A binder for this site on an ABC transporter permease from a Flavobacteriales bacterium faces a mixed chemical problem. Greasy side chains on loops and a helix lie beside a charged glutamate and a strand with exposed backbone groups. Covering such a surface means shielding its hydrophobic parts from water without stranding the polar ones.

The target sequence, possibly one domain of the protein: MEKIHQHIDIKKFLPHRPPMLLVDDLLYIDKKSVTTSFKINVNCIFVSENRFMACGLIENAAQTCSAIVGQSFFKKNDHNGDSNKVIGFINHVKNVTINHLPEAGRCLISHAELISRLDTGEQTVCKMRCEIKEREQVVSNCEITLLIKSL

The starting design, a 70-residue minibinder: GKPRVHAELVKFDDDGTLYLYLFAYRDDDDADVDVLKFDPDTSIEEIEEEAEEYADDNDAAVDFTFLLFR

Predicted structure:
Amino acid sequence: MEKIHQHIDIKKFLPHRPPMLLVDDLLYIDKKSVTTSFKINVNCIFVSENRFMACGLIENAAQTCSAIVGQSFFKKNDHNGDSNKVIGFINHVKNVTINHLPEAGRCLISHAELISRLDTGEQTVCKMRCEIKEREQVVSNCEITLLIKSL
Amino acid sequence: GKPRVHAELVKFDDDGTLYLYLFAYRDDDDADVDVLKFDPDTSIEEIEEEAEEYADDNDAAVDFTFLLFR
């Protein structure tokens, strides 16, 4: 079983430096879906007053979604990683619901699914849905659209 | 529901870049999110002005939270 790599550059949405990898484990992945886990470290920059903040939930969802897209473009085009052939941009994040902010120390299970993919020759637009759970309770849902361009 | 914008500001420790996450709620149920990037030396006042302008563009009040400064 091959290990999963994150090769998508999402600079316009995520912090300039990888930051904060907000995914610990990849529990499942196929061409259309991915499930990740993440334990919220008390020292995480997205933690305030012992709570994982809304922006942290968005970042966790975006990184989870990126795994679906990254596997598609990396494995198809370049096994060496020598080429910066594609970059990904968050086009928008929509329909965000947040039921509560998890405490530090808790574990998030995030599931993302590819809703649609449109290849126009110059770019690819991927629309995804992501659901974040804590102990089987839904914490957040969102839709994320990534725009992927070849350089 | 009443339109509102929830703003969260994060400062990253590697280069000090500031990211402003803007959650625009048309009602109490869900939000659309935009993220704005600022140079490390941008003043809090300038960032607050940007959040207020964003909220005005959405006919909304703004609720502002400073998440992390390092």

Every structure and binding effect described here was computed by a predictive model, and none was measured. Each step edited the parent sequence, meaning the best binder up to that point.

## Step 1: Glu8 and Phe12

Changing glutamate 8 to leucine and phenylalanine 12 to methionine was predicted to impair binding severely. On the binder's first strand, Glu8 had hydrogen-bonded to the backbone of target Ala54 and Cys55, while Phe12 lay against target Pro19, Ile45 and Phe46. The variant had no reliable pose. Leucine cannot make those hydrogen bonds, though either edit could have been responsible.

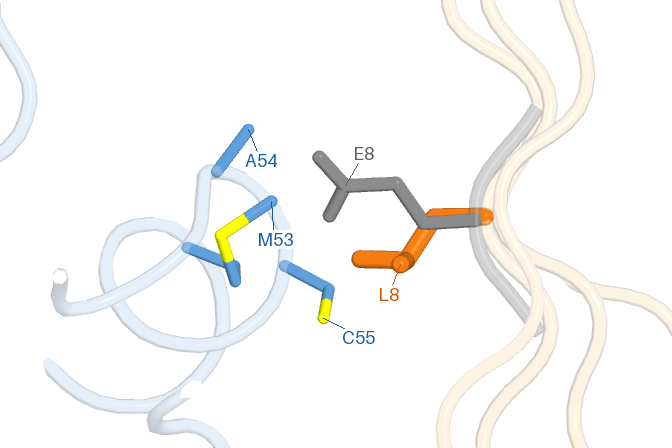
Glutamate 8 to leucine, overlaid on the parent pose near target Met53, Ala54 and Cys55, with the old side chain gray, the new one orange and the target blue. Only one of the repeated predictions is pictured each time, with dashes for its possible hydrogen bonds; the discussion ignores those that don't recur across predictions.

## Step 2: Val10 and Phe12

With valine 10 to leucine and phenylalanine 12 to leucine, the design underperformed badly in silico. Both original residues had touched target Phe46, and the model could no longer place the binder with confidence. The edits preserved hydrophobicity, which suggests that shape also mattered along this loop.

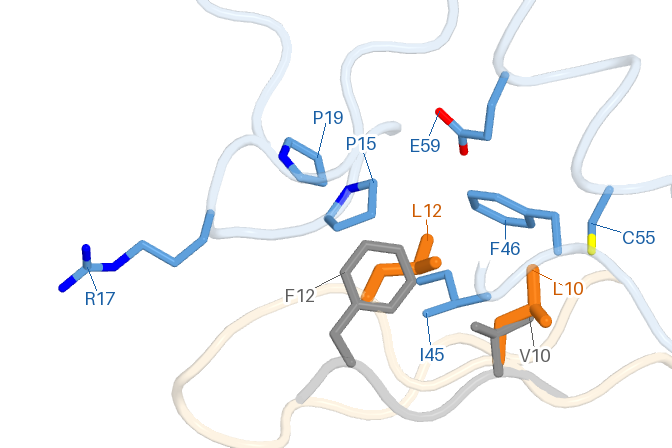
Valine 10 and phenylalanine 12 to leucine, overlaid on the parent pose near target Pro19, Ile45 and Phe46.

## Step 3: Asp32 and Leu67

The predicted effect of aspartate 32 to glutamate with leucine 67 to asparagine was strongly negative. Asp32, on the binder's third strand, had touched target Lys94 and hydrogen-bonded to the Asn95 backbone. Leu67, on the fourth, had met target Ser48 and Met53. No dependable pose remained to show which change mattered more.

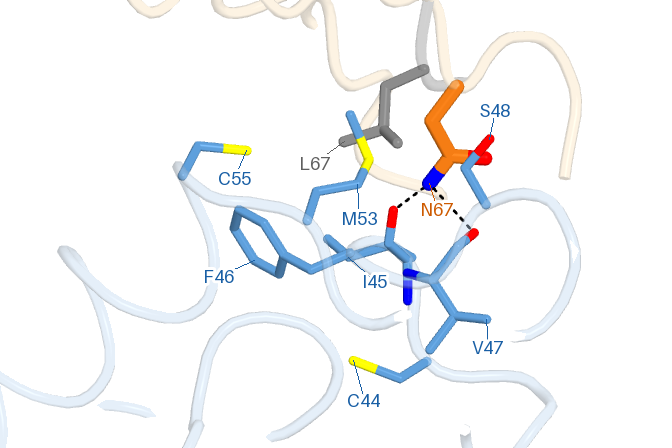
Leucine 67 to asparagine, near target Phe46, Ser48 and Met53.

## Step 4: Phe23

Editing phenylalanine 23 to tyrosine made the design far less likely to bind, by the model. This second-strand ring had rested on Ala54 and Ile58 of the target helix. One added hydroxyl left the pose uncertain, perhaps because a polar group was costly to bury there or did not fit.

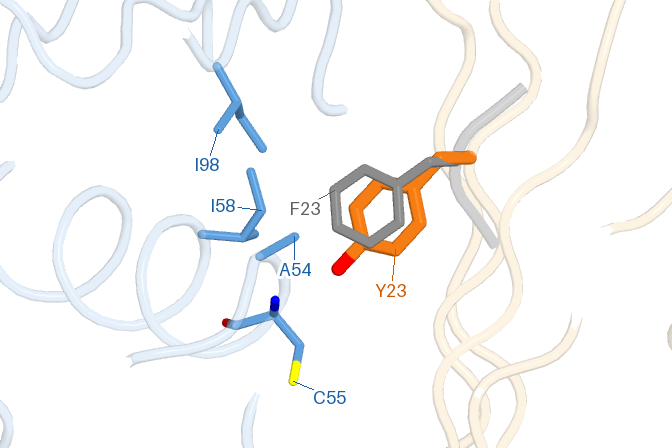
Phenylalanine 23 to tyrosine, overlaid on the parent pose near target Ala54 and Ile58.

## Step 5: Phe23 and Ala31

Phenylalanine 23 to isoleucine, paired with alanine 31 to serine, was predicted to be deleterious. The smaller Ile23 reached target Ile58 but lost Ala54. Ser31 kept its backbone pairing with target Asn95, but its bond to Val96 was no longer backbone to backbone. Binder Asp30 and Asp32 also lost their hold on that strand, and a new contact between binder Val33 and target Ile58 apparently did not compensate.

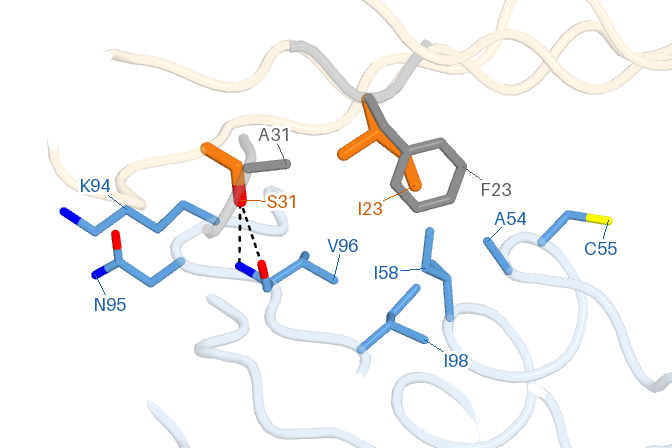
Phenylalanine 23 to isoleucine and alanine 31 to serine, near target Ala54, Ile58, Asn95 and Val96.

## Step 6: Asp30 and Arg70

Aspartate 30 to lysine with arginine 70 to asparagine was predicted to improve binding, and both edits entered the parent sequence. Asp30 had touched target Asn95, whereas the longer lysine also reached Thr97. At the binder's tail, Asn70 gave up the arginine's glancing contact with target Ile45. Lysine's reach is a plausible explanation, but neither edit was tested alone.

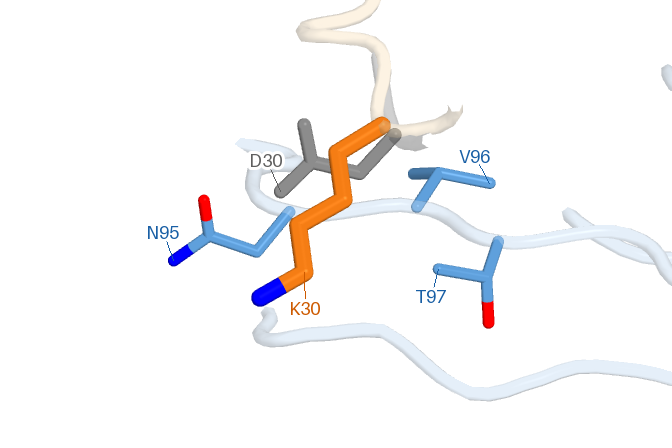
Aspartate 30 to lysine, beside target Asn95, Val96 and Thr97.

## Step 7: Phe23 and Lys30

A variant carrying phenylalanine 23 to glutamine and lysine 30 to glutamate greatly underperformed the new parent sequence in silico. It offered a polar amide to the target's nonpolar Ala54 and Ile58, and reversed the charge beside target Asn95 and Thr97. Since an acidic residue had been tolerated at position 30, losing the ring seems the likelier reason that no clear pose emerged.

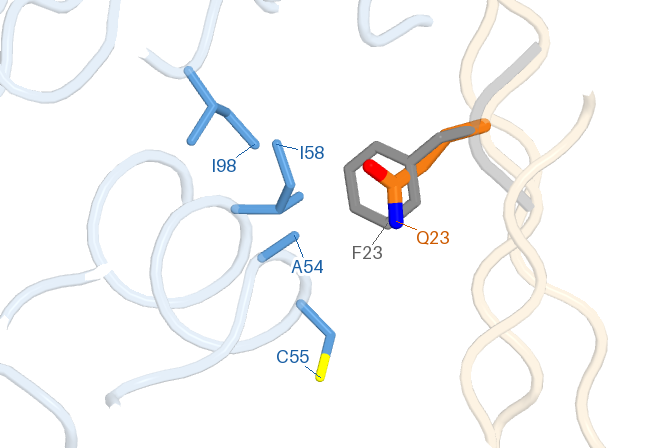
Phenylalanine 23 to glutamine, overlaid on the parent pose near target Ala54 and Ile58.

## Step 8: Glu8

On its own, glutamate 8 to phenylalanine was predicted to be highly deleterious. The binder's placement became unreliable. A ring might cover target Met53, but it cannot accept the backbone hydrogen bonds of Ala54 and Cys55, which points to the carboxylate as an anchor.

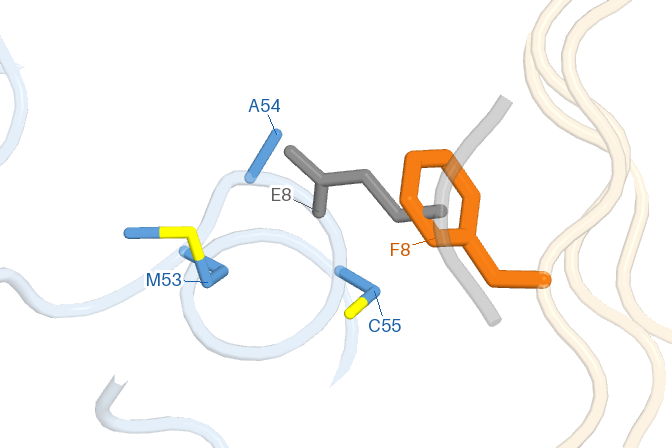
Glutamate 8 to phenylalanine, near target Met53, Ala54 and Cys55.

## Step 9: Phe23

For phenylalanine 23 to tryptophan, the predicted effect was sharply negative. The model found no convincing arrangement, possibly because the double ring was too bulky for the space by target Ala54 and Ile58. As with tyrosine, being aromatic was not enough.

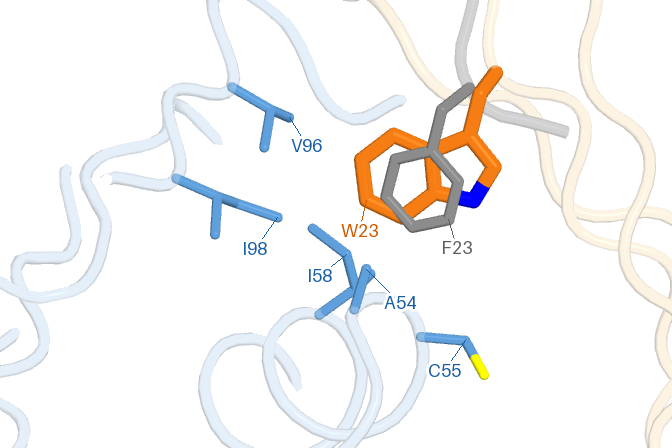
Phenylalanine 23 to tryptophan, near target Ala54, Ile58, Val96 and Ile98.

## Step 10: Tyr21

Switching tyrosine 21 to glutamate left the design much less likely to bind, by the model. The second-strand tyrosine had lain against target Cys55 and Glu59, hydrogen-bonding to the latter. Replacing it removed the ring and probably set two negative charges together, which could explain why the pose became uncertain.

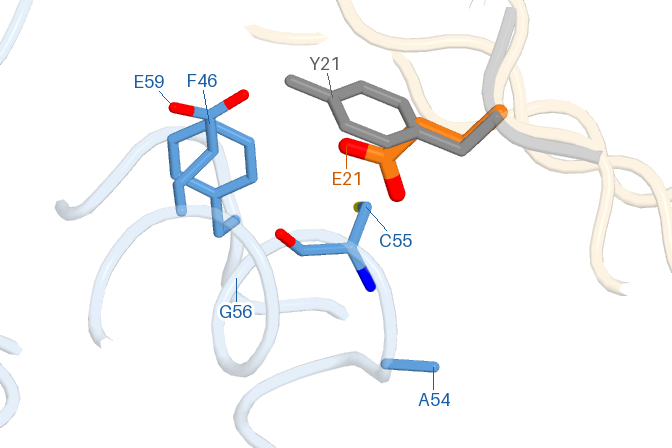
Tyrosine 21 to glutamate, overlaid on the parent pose near target Phe46, Cys55 and Glu59.

## Step 11: Asn70

Asparagine 70 to threonine was predicted to be neutral and was not kept. Neither residue made lasting contact with the target, consistent with a chain end that tolerated either small polar group.

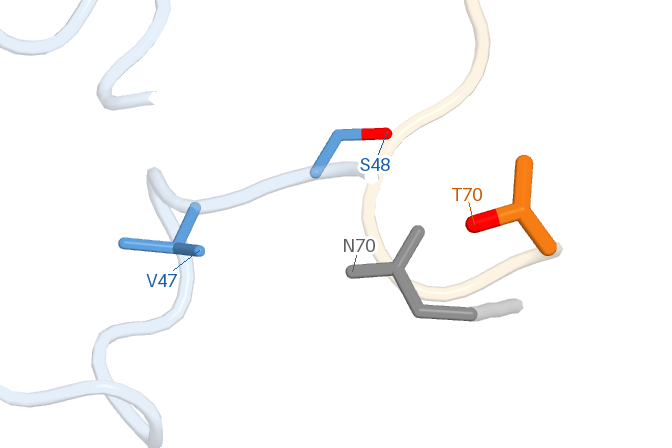
Asparagine 70 to threonine, with target Val47 and Ser48.

## Step 12: Phe12

Changing phenylalanine 12 to tryptophan made little difference in silico, so the parent sequence stood. The larger ring kept target Ile45 and Phe46 while trading Pro18 and Pro19 for Met20 and Glu59. These loops seemed to have room for either aromatic residue.

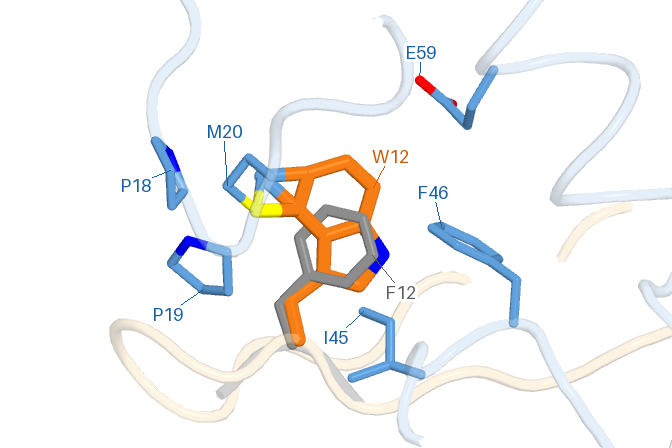
Phenylalanine 12 to tryptophan, among target Pro18, Pro19, Met20, Ile45, Phe46 and Glu59.

## Step 13: Glu8 and Tyr21

Together, glutamate 8 to glutamine and tyrosine 21 to histidine were predicted to impair binding greatly. No trustworthy pose was found. Uncharged glutamine may hold the backbone of target Ala54 and Cys55 less well, and histidine may fall short of target Glu59, but the two effects could not be separated.

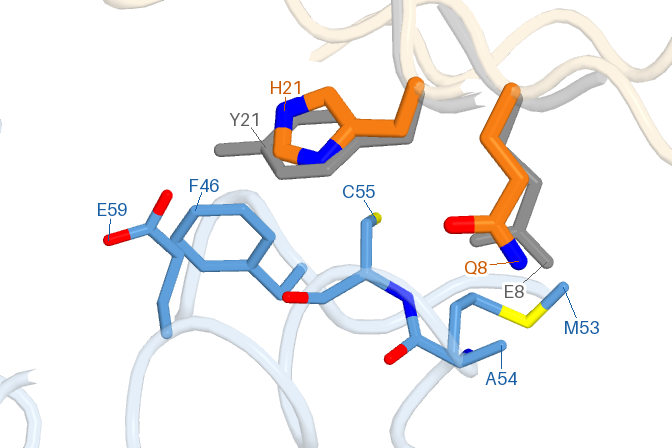
Glutamate 8 to glutamine and tyrosine 21 to histidine, overlaid on the parent pose near target Ala54, Cys55 and Glu59.

## Step 14: Phe69

Phenylalanine 69 to asparagine was predicted to be beneficial and joined the parent sequence. Neither residue at this loop position steadily touched the target, so direct contacts did not explain the gain. Elsewhere, binder Val10 and Phe23 picked up target Cys55, and binder Leu67 met target Phe46, hinting at a subtly different seating.

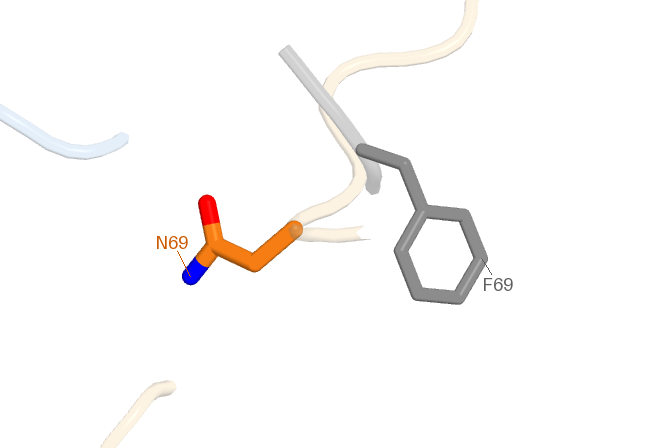
Phenylalanine 69 to asparagine, with no target residue near enough to draw.

## Step 15: Asp32 and Val35

The predicted effect of aspartate 32 to glutamate with valine 35 to isoleucine was neutral, and neither was carried forward. Glu32 exchanged target Lys94 and Asn95 for a hydrogen bond to His92. Ile35 grazed target Glu59 and Ile90 where valine had made no stable contact, while binder Phe23 lost target Cys55. Gains and losses may have cancelled.

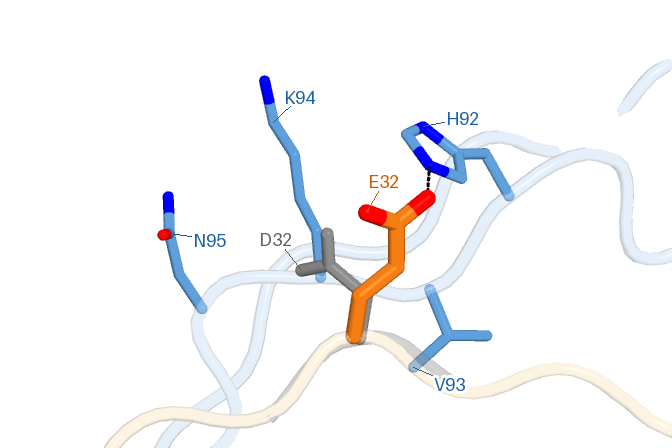
Aspartate 32 to glutamate, along target His92, Val93, Lys94 and Asn95.

## Step 16: Leu67

Made alone, leucine 67 to asparagine underperformed the parent sequence in silico. Asparagine kept target Met53, touched Ser48 and hydrogen-bonded to the Ile45 and Val47 backbone, but lost Phe46. Binder Val10 also traded target Cys55 for Met53. The new polar bonds apparently did not repay the lost hydrophobic packing, so this edit may have contributed in step 3 too.

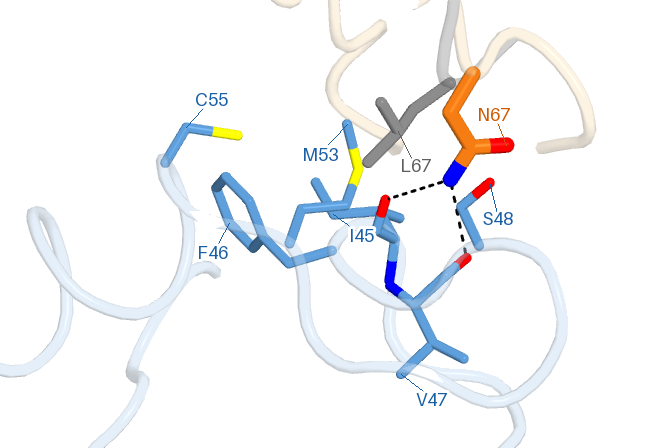
Leucine 67 to asparagine, near target Ile45, Phe46, Val47, Ser48 and Met53.

## The resulting design

The best design carried aspartate 30 to lysine, phenylalanine 69 to asparagine and arginine 70 to asparagine. It far outperformed the start in silico, with a confidently modelled interface.

Its sequence: GKPRVHAELVKFDDDGTLYLYLFAYRDDDKADVDVLKFDPDTSIEEIEEEAEEYADDNDAAVDFTFLLNN

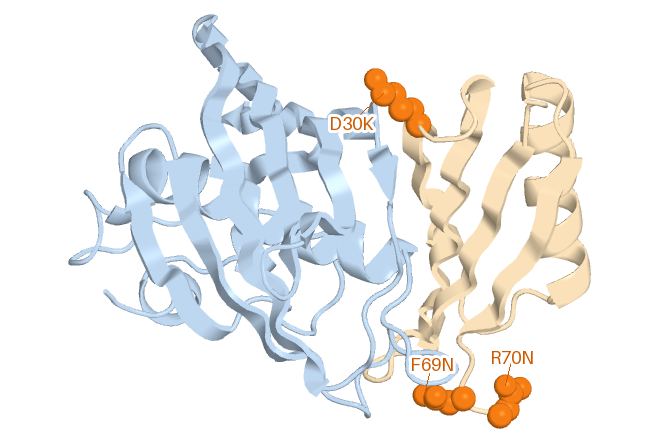
The final complex, with the target pale blue, the binder pale orange and the side chains that differ from the start as orange spheres.

## What this target wants

The predictions favored hydrophobic packing held in place by specific hydrogen bonds. At the target helix, that meant a binder with glutamate at position 8 for the Ala54 and Cys55 backbone, tyrosine at 21 for Glu59, and phenylalanine at 23 against Ala54 and Ile58. Around target Phe46, they favored valine at 10, leucine at 67 and a large aromatic at 12, either phenylalanine or tryptophan.

Binder Ala31 and Val33 paired through their backbones with the target strand, with an acidic residue between them. Lysine at 30 and small polar residues at 69 and 70 completed the preferred design, though only the gain at 69 was isolated. The predictions argued against replacing Glu8 with a hydrophobic residue, facing target Glu59 with an acid, swapping Leu67 for a polar amide, or making position 23 larger or more polar.